# Mutating a nanobody against a bacterial CoA-binding domain-containing protein

The target was a bacterial CoA-binding domain-containing protein, or possibly one domain of it: MAILIDETKRVLVQGITGREGRARTKLMREYGTNVVAGVTPGKAGQTVLGVRVFNTPQDAVKAVGSIDISVLFVPADWD

The starting binder was a nanobody (VHH) of 113 residues: DVQLQASGGGSVQAGGSLRLSCVASQNIVDFYLMGWYRQVPGSQRERVALIADDVTQYAGSVEGRFTISRDNAKNSIYLQMNNLKPEDSAVYYCRAGWSSSYWGQGTQVTVSS

Computed backbone of the complex, before any changes:
């Protein structure tokens, strides 16, 4: 639970469409964390729990503005 | 066809340093996610470090001692390994790709007491 971030920070979630990314995004949003965008290569145009998904962090910043904190959830086979 | 070439391994005494390099045959920006693994004979490969955009992650056993970096102009990633311990001895492999994974051949790191 050490990654709960208060609502004053603009958060980008990389790997948002995977199992861990979706689960952690749900927890962050329930806590009140301001998840402003997600990134998963090849998944631009999708949404996860109401969060817009982009192909790259650069595309996300272009669309939603500045990011204060970026977190990364890698594909499961990277574990 | 993607090729990854890892180098920089060798033998050092405990407390020493090594820098591993992994050069890709194509523009590494296209991979998004890259990293280093290591394997000791008889064990599973263990993730050591990874990098995606400006975010890095490390195995707990190497955090504070190892640094992954990326140089897009040279199509390379690096692993700076400081304060090496005998437990760091392994074959080190670089890996690239988010949806598909590409692996380099290994480079041996041997740390003696």
């Amino acid at each position: 639970m050490a990654i709960l971030i208060d609502e004053t920070k603009r958060v980008l979630v990389q790997g948002i469409t995977g199992r861990e990314g979706r689960a952690r995004t749900k927890l962050m949003r329930e806590y009140g964390t301001n998840v402003v965008a997600g990134v998963t290569p090849g998944k631009a145009g999708q949404t996860v729990l109401g969060v817009r998904v982009f192909n790259t962090p650069q595309d996300a910043v272009k669309a939603v503005g500045s990011i204060d904190i970026s977190v990364l959830f890698v594909p499961a086979d990277w574990d | 066809d993607v090729q990854l070439q890892a180098s920089g391994g060798g033998s050092v005494q405990a407390g020493g340093s090594l820098r591993l390099s992994c050069v890709a045959s194509q523009n590494i920006v296209d991979f998004y996610l890259m990293g280093w693994y290591r394997q000791v004979p008889g064990s599973q490969r263990e993730r050591v470090a990874l990098i995606a955009d400006d975010v890095t992650q490390y195995a707990g056993s190497v955090e504070g001692r190892f640094t992954i970096s990326r140089d897009n102009a040279k199509n390379s990633i690096y692993l700076q390994m400081n304060n090496l311990k005998p437990e760091d001895s392994a074959v080190y492999y670089c890996r690239a790709g988010w949806s598909s994974s590409y692996w380099g051949q290994g480079t041996q790191v041997t740390v003696s007491s």

All structures and binding outcomes described here came from computation, and none was measured.

In the starting model, the target's W78, in a helical segment near the end of the chain, lay against binder residues L33, Y37, L50 and R95. Its acidic neighbours D77 and D79 formed salt bridges with the binder's R95 and R47, respectively. Elsewhere, the nanobody's binding loops (CDR1, CDR2 and CDR3) met the target's strand residues Q14, V39, S70 and L72, its loop residues G15, P41, V74 and P75, and its helical P57.

Each variant carried one mutation and was compared with the current lead, the best design up to that point.

## G35→L

Replacing the binder's G35 with leucine made the design rank far worse than the start. This CDR1 glycine only grazed the target's W78, and with leucine there the nanobody could not be placed reliably on the target. Glycine has no side chain, so the mutation may have taken up room that W78 or the surrounding binder residues needed.

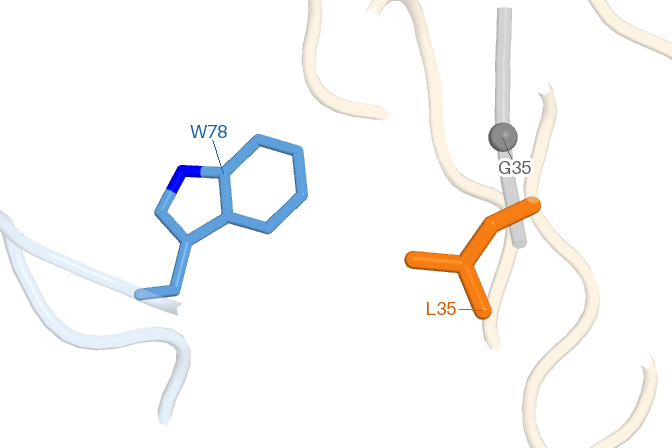
G35→L is shown beside the target's W78, with the old residue in gray, the new side chain in orange and the target in blue. Only one of the repeated predictions is pictured each time, with dashes for its possible hydrogen bonds; only those that persist from model to model count as bonds in the text.

## A52→L

The modelled interface deteriorated sharply with A52→L in CDR2. Alanine rested against the target's L72, and leucine kept that contact while also reaching the target's Q14. Meanwhile, the binder's Y32 lost its hydrogen bond to Q14 and its contact with target V39. The larger side chain probably made its new contact at a neighbour's expense.

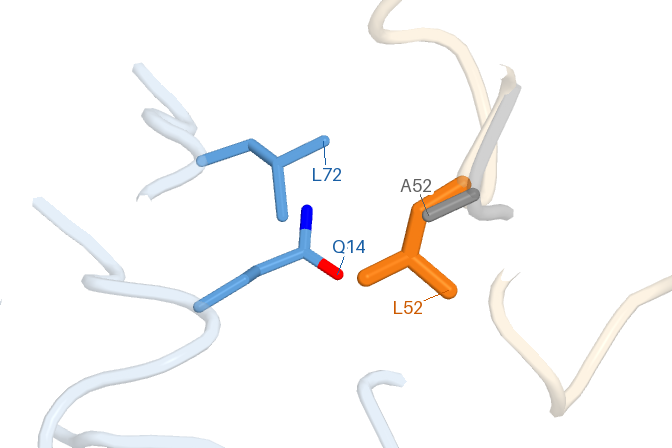
A52→L is shown with the target's Q14 and L72.

## L33→W

L33→W, in CDR1, was predicted to diminish binding greatly. Leucine had nestled against the target's V74 and W78, whereas the tryptophan variant yielded no trustworthy binding arrangement. Both side chains are hydrophobic, which suggested a problem of size or shape.

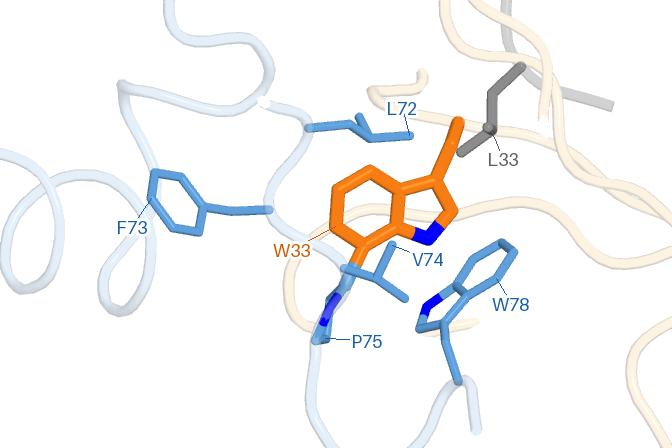
L33→W appears among target residues L72, F73, V74, P75 and W78.

## G35→V

With valine at binder position 35, the variant came out far behind in the prediction. The glancing contact between glycine and the target's W78 gave way to a complex of uncertain geometry. Valine is smaller than leucine, but it branches right next to the backbone and may still have been too bulky.

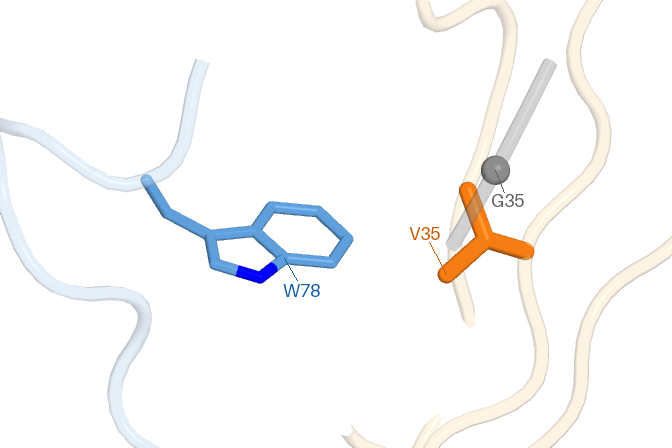
G35→V is shown next to the target's W78.

## G35→F

The G35→F variant was predicted to bind much more weakly. An aromatic ring can in principle stack against a tryptophan such as the target's W78, which glycine scarcely reached. No dependable placement of the binder emerged, however, so there was no evidence of such stacking.

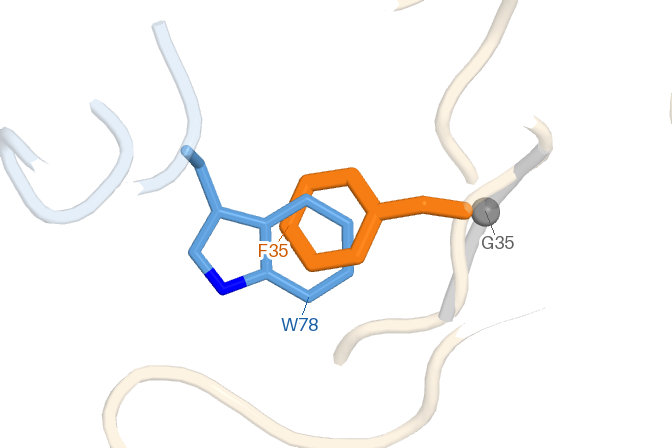
G35→F is laid onto the earlier design's pose, beside the target's W78.

## L33→F

Phenylalanine in place of the binder's L33 ranked far worse. As with tryptophan, the packing against target V74 and W78 was replaced by an unresolved binding mode. The two results together suggested that this spot suited a branched aliphatic side chain better than a broad, rigid ring.

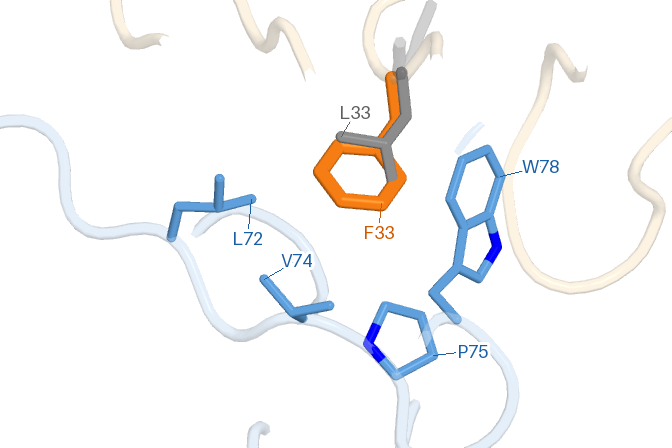
L33→F is drawn with target residues L72, V74, P75 and W78.

## R95→V

R95→V, in CDR3, came out behind in the prediction. Arginine had lain along the target's W78 while forming a salt bridge with D77 and a hydrogen bond to its backbone. Valine retained only the W78 contact.

Elsewhere, binder S101 gained contact with W78, but binder R47 lost its hydrogen bond to the W78 backbone and binder V55 left the target's L72. Nonpolar packing apparently could not make up for these losses.

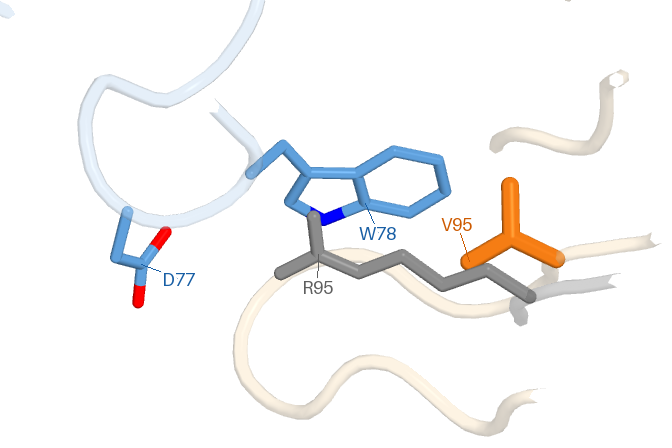
R95→V is shown with the target's D77 and W78.

## G35→N

Asparagine at binder position 35 made the modelled interface deteriorate severely. Where glycine had sat at the edge of the target's W78, the new residue's contacts could not be assigned with confidence. A polar side chain had now fared like the hydrophobic ones, pointing to size as the likelier difficulty.

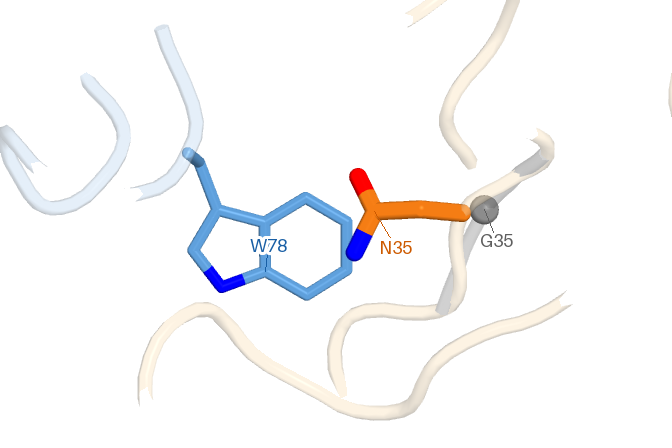
G35→N is overlaid on the earlier design's pose, with the target's W78.

## R95→K

Exchanging the binder's R95 for lysine was predicted to diminish binding greatly. Arginine had engaged the target's D77 and W78, but the lysine variant had no reliable docked position.

Positive charge alone was evidently insufficient. Arginine's flat guanidinium group can donate hydrogen bonds in several directions and lie against a ring, which lysine's amine does less well. The contacts did not explain why lysine fared worse than valine.

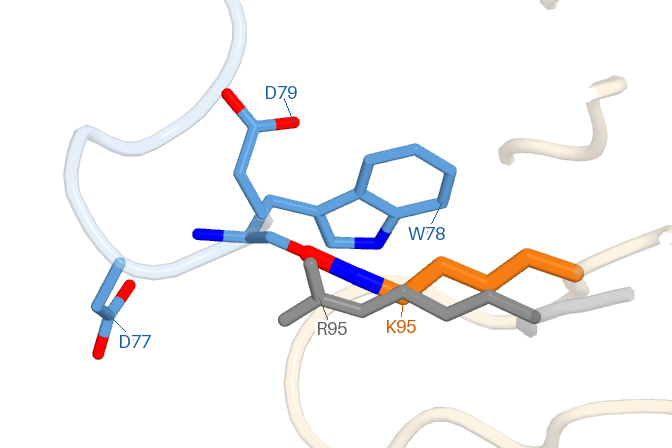
R95→K appears alongside target residues D77, W78 and D79.

## G35→Y

G35→Y ranked far worse than the current lead, which was still the starting nanobody. Glycine's slight contact with the target's W78 was again exchanged for an uncertain complex. Aliphatic, polar and aromatic replacements had all behaved alike, consistent with a need for empty space or for glycine's backbone freedom.

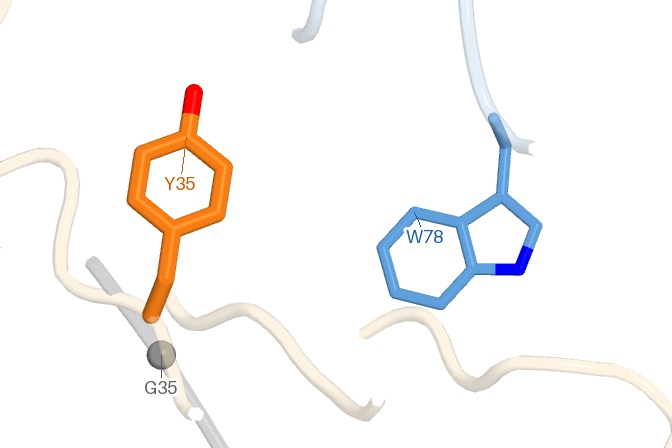
G35→Y is drawn near the target's W78.

## Y32→Q

The modelled interface improved with Y32→Q in CDR1, and this variant became the current lead. Tyrosine had hydrogen-bonded to the target's Q14 and touched V39, P41 and P57. Glutamine gave up V39 but preserved the hydrogen bond and the proline contacts.

In addition, the backbone of binder A52 gained a hydrogen bond to target Q14, and binder S101 met target W78. A slimmer, more flexible polar side chain may have let the neighbouring loops settle closer.

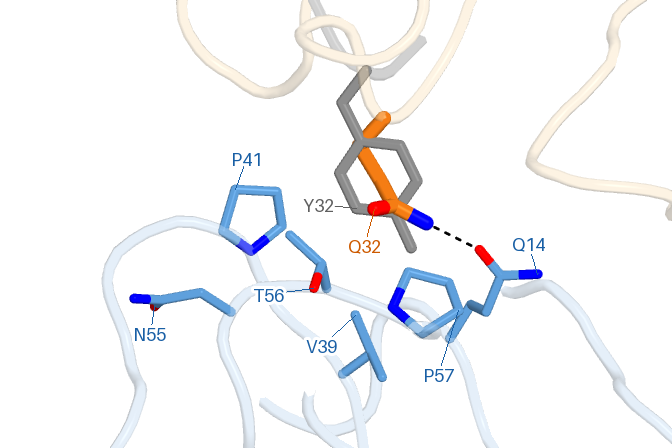
Y32→Q is shown with target residues Q14, V39, P41, N55, T56 and P57.

## D53→Y

Added to Y32→Q, the CDR2 mutation D53→Y was predicted to boost binding and was carried forward. In the lead it replaced, aspartate had simply rested against the target's P57. Tyrosine held that contact and extended to L12 on a target strand.

An aromatic ring plausibly suited this nonpolar surface better than a carboxylate, which is costly to remove from water. Nearby hydrogen bonds shifted too: binder D54 gained one to target S70, while binder Q57 lost its bond to the backbone of target L72.

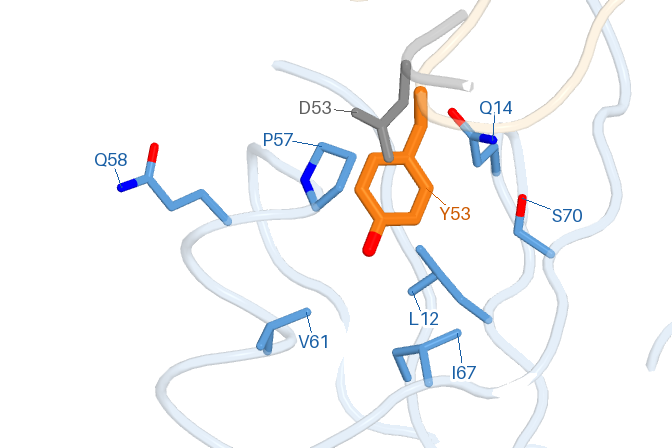
D53→Y is drawn among target residues L12, Q14, P57, Q58, V61, I67 and S70.

## L50→K

L50→K, in CDR2, came out far behind the current lead in the prediction. Leucine had touched the target's W78. Lysine touched both V74 and W78 and formed a salt bridge with target D79. The binder's W98 also gained contact with V74, but lost its backbone hydrogen bond to W78.

That loss, or the cost of putting a charge in hydrophobic surroundings, may have outweighed the gains. A new salt bridge was no guarantee of a better prediction.

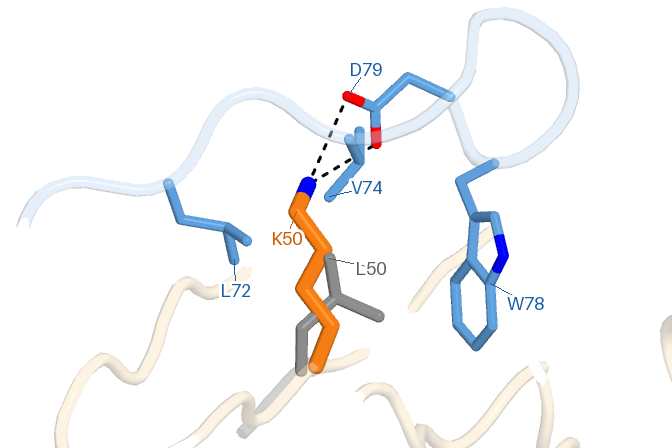
L50→K appears with the target's L72, V74, W78 and D79.

## W98→F

The nanobody was predicted to bind much more weakly after W98→F in CDR3. Tryptophan had spanned the target's G15, P41, L72 and P75, with a backbone hydrogen bond to W78. Phenylalanine kept most of this and picked up target T40, but it no longer reached L72. Binder L33 also lost contact with target V74. The larger indole ring was probably needed to bridge the target's loops and its L72 strand.

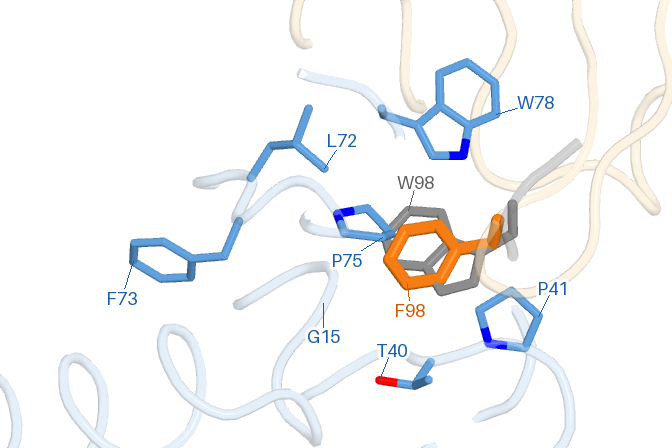
W98→F is shown amid target residues G15, T40, P41, L72, F73, P75 and W78.

## D54→L

D54→L in CDR2 ranked better, joining Y32→Q and D53→Y in the current lead. It traded aspartate's hydrogen bond to the target's S70 for hydrophobic contact with I67, in a target loop. Binder Y53 now touched I67 as well, and the backbone hydrogen bond to target Q14 passed from binder A52 to Y53. The adjacent Y53 and L54 appeared to form a joint nonpolar surface that matched this part of the target.

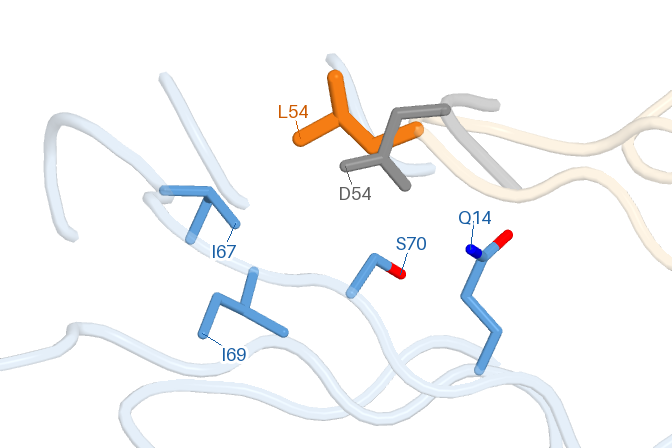
D54→L is drawn with the target's Q14, I67, I69 and S70.

## G97→R

Putting arginine in place of the CDR3 residue G97 caused a large deterioration in the modelled interface. Glycine had only brushed the target's W78, while arginine pressed against both P75 and W78.

The effects spread widely. Binder L33 lost target V74, binder L50 lost W78, and binder L54 moved from target I67 to S70. New contacts linked the binder's V29 and W98 to the target's Q58 and N55, respectively. The added bulk seemed to have shifted the nanobody away from its established hydrophobic contacts.

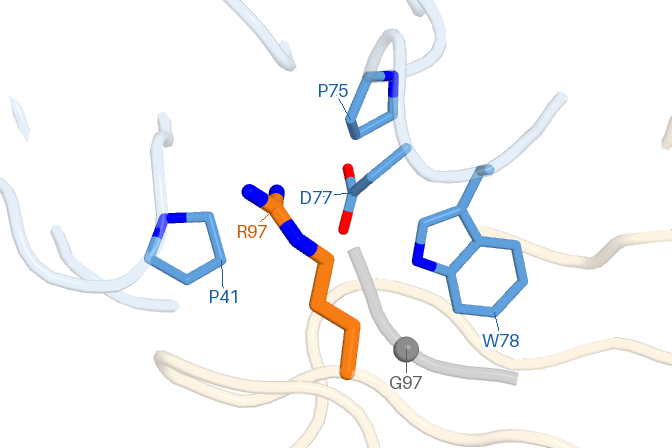
G97→R appears beside target residues P41, P75, D77 and W78.

## R95→L

With leucine at binder position 95, the variant was predicted to bind more weakly. Like valine, leucine kept contact with the target's W78 but could not make arginine's polar interactions with D77. Binder R47 again lost its hydrogen bond to the W78 backbone. It now touched target V74, while binder L33 moved from V74 to the target's L72 and P75. The recurring losses suggested that arginine helped organise the polar contacts around W78.

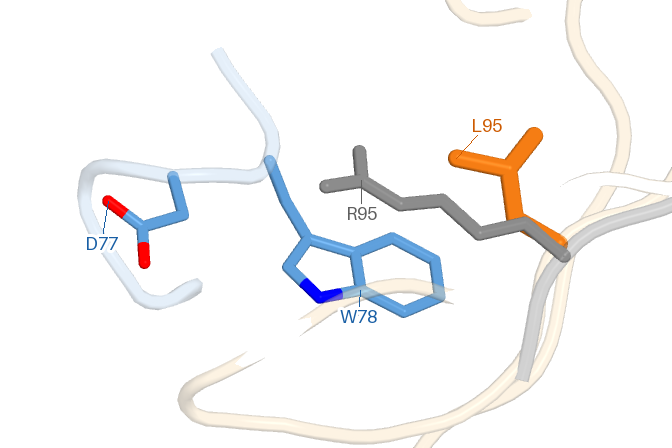
R95→L is shown against the target's D77 and W78.

## L54→V

Shortening the binder's L54 to valine left the variant behind in the prediction. Leucine had reached the target's I67, whereas valine made only marginal contact with S70. Binder Y53 also lost I67, along with its backbone hydrogen bond to target Q14. Since leucine ranked above both aspartate and valine, the position seemed to call for reach as well as hydrophobicity.

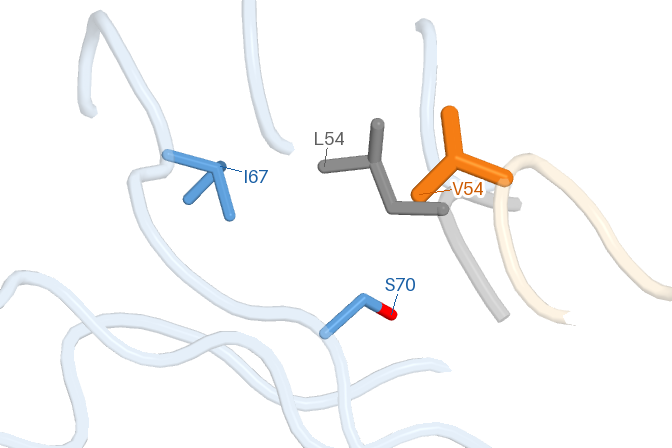
L54→V is drawn with the target's I67 and S70.

## S101→Y

S101→Y in CDR3 left the ranking essentially unchanged, and the current lead was retained. Serine had touched the target's W78. Tyrosine touched D77 as well, but the binder's R95 lost its salt bridge to D77. The gain and loss may have cancelled, or that salt bridge may have been only part of what made R95 valuable.

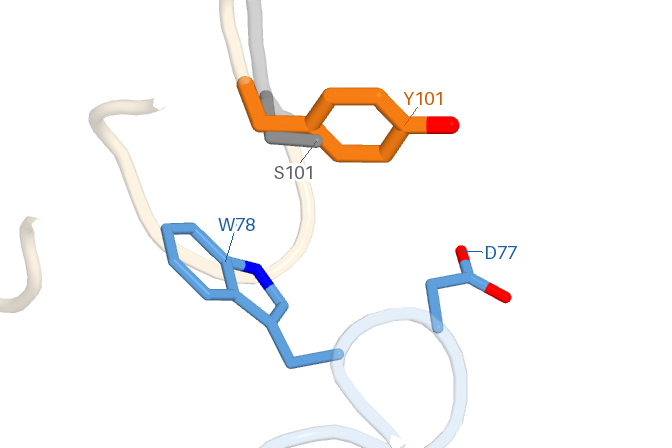
S101→Y appears next to the target's D77 and W78.

## The design with Y32→Q, D53→Y and D54→L

The best design overall combined these three mutations: DVQLQASGGGSVQAGGSLRLSCVASQNIVDFQLMGWYRQVPGSQRERVALIAYLVTQYAGSVEGRFTISRDNAKNSIYLQMNNLKPEDSAVYYCRAGWSSSYWGQGTQVTVSS

It ranked far better than the starting nanobody, and its interface was predicted with confidence. Binder Q32 hydrogen-bonded to target Q14 and touched P41. Binder Y53 lay against the target's L12, P57 and I67 and made backbone hydrogen bonds with Q14 and S70, while binder L54 added to the packing on I67. The target's W78 remained surrounded by CDR and framework residues.

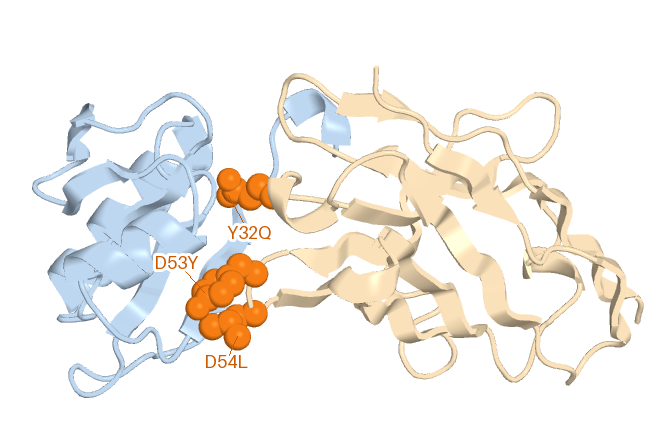
The whole final complex is shown with the target in pale blue, the binder in pale orange and the side chains changed by Y32→Q, D53→Y and D54→L as orange spheres.

## What this target wants from a binder

The predictions favored a closely fitted pocket for the target's W78, lined by the binder's L33, Y37, L50 and R95, with Y37 and R47 hydrogen-bonding to the W78 backbone. Arginine was preferred at binder position 95, where it combined packing on W78 with polar bonds to target D77. Tryptophan was preferred at binder position 98, where it stretched from the target's P41 and P75 to L72.

The predicted gains lay around the target's Q14 and its nonpolar L12, P57 and I67. There the models favored a flexible hydrogen-bonding glutamine at binder position 32, an aromatic tyrosine at 53 and a hydrophobic side chain with leucine's reach at 54.

They disfavored added bulk at the binder's G35, A52 and G97, aromatic rings at 33, lysine at 50 or 95, aliphatic replacements for R95, and smaller side chains at 54 or 98. Extra contacts alone were a poor guide: the favored mutations matched the local surface while leaving the packing around the target's W78 in place.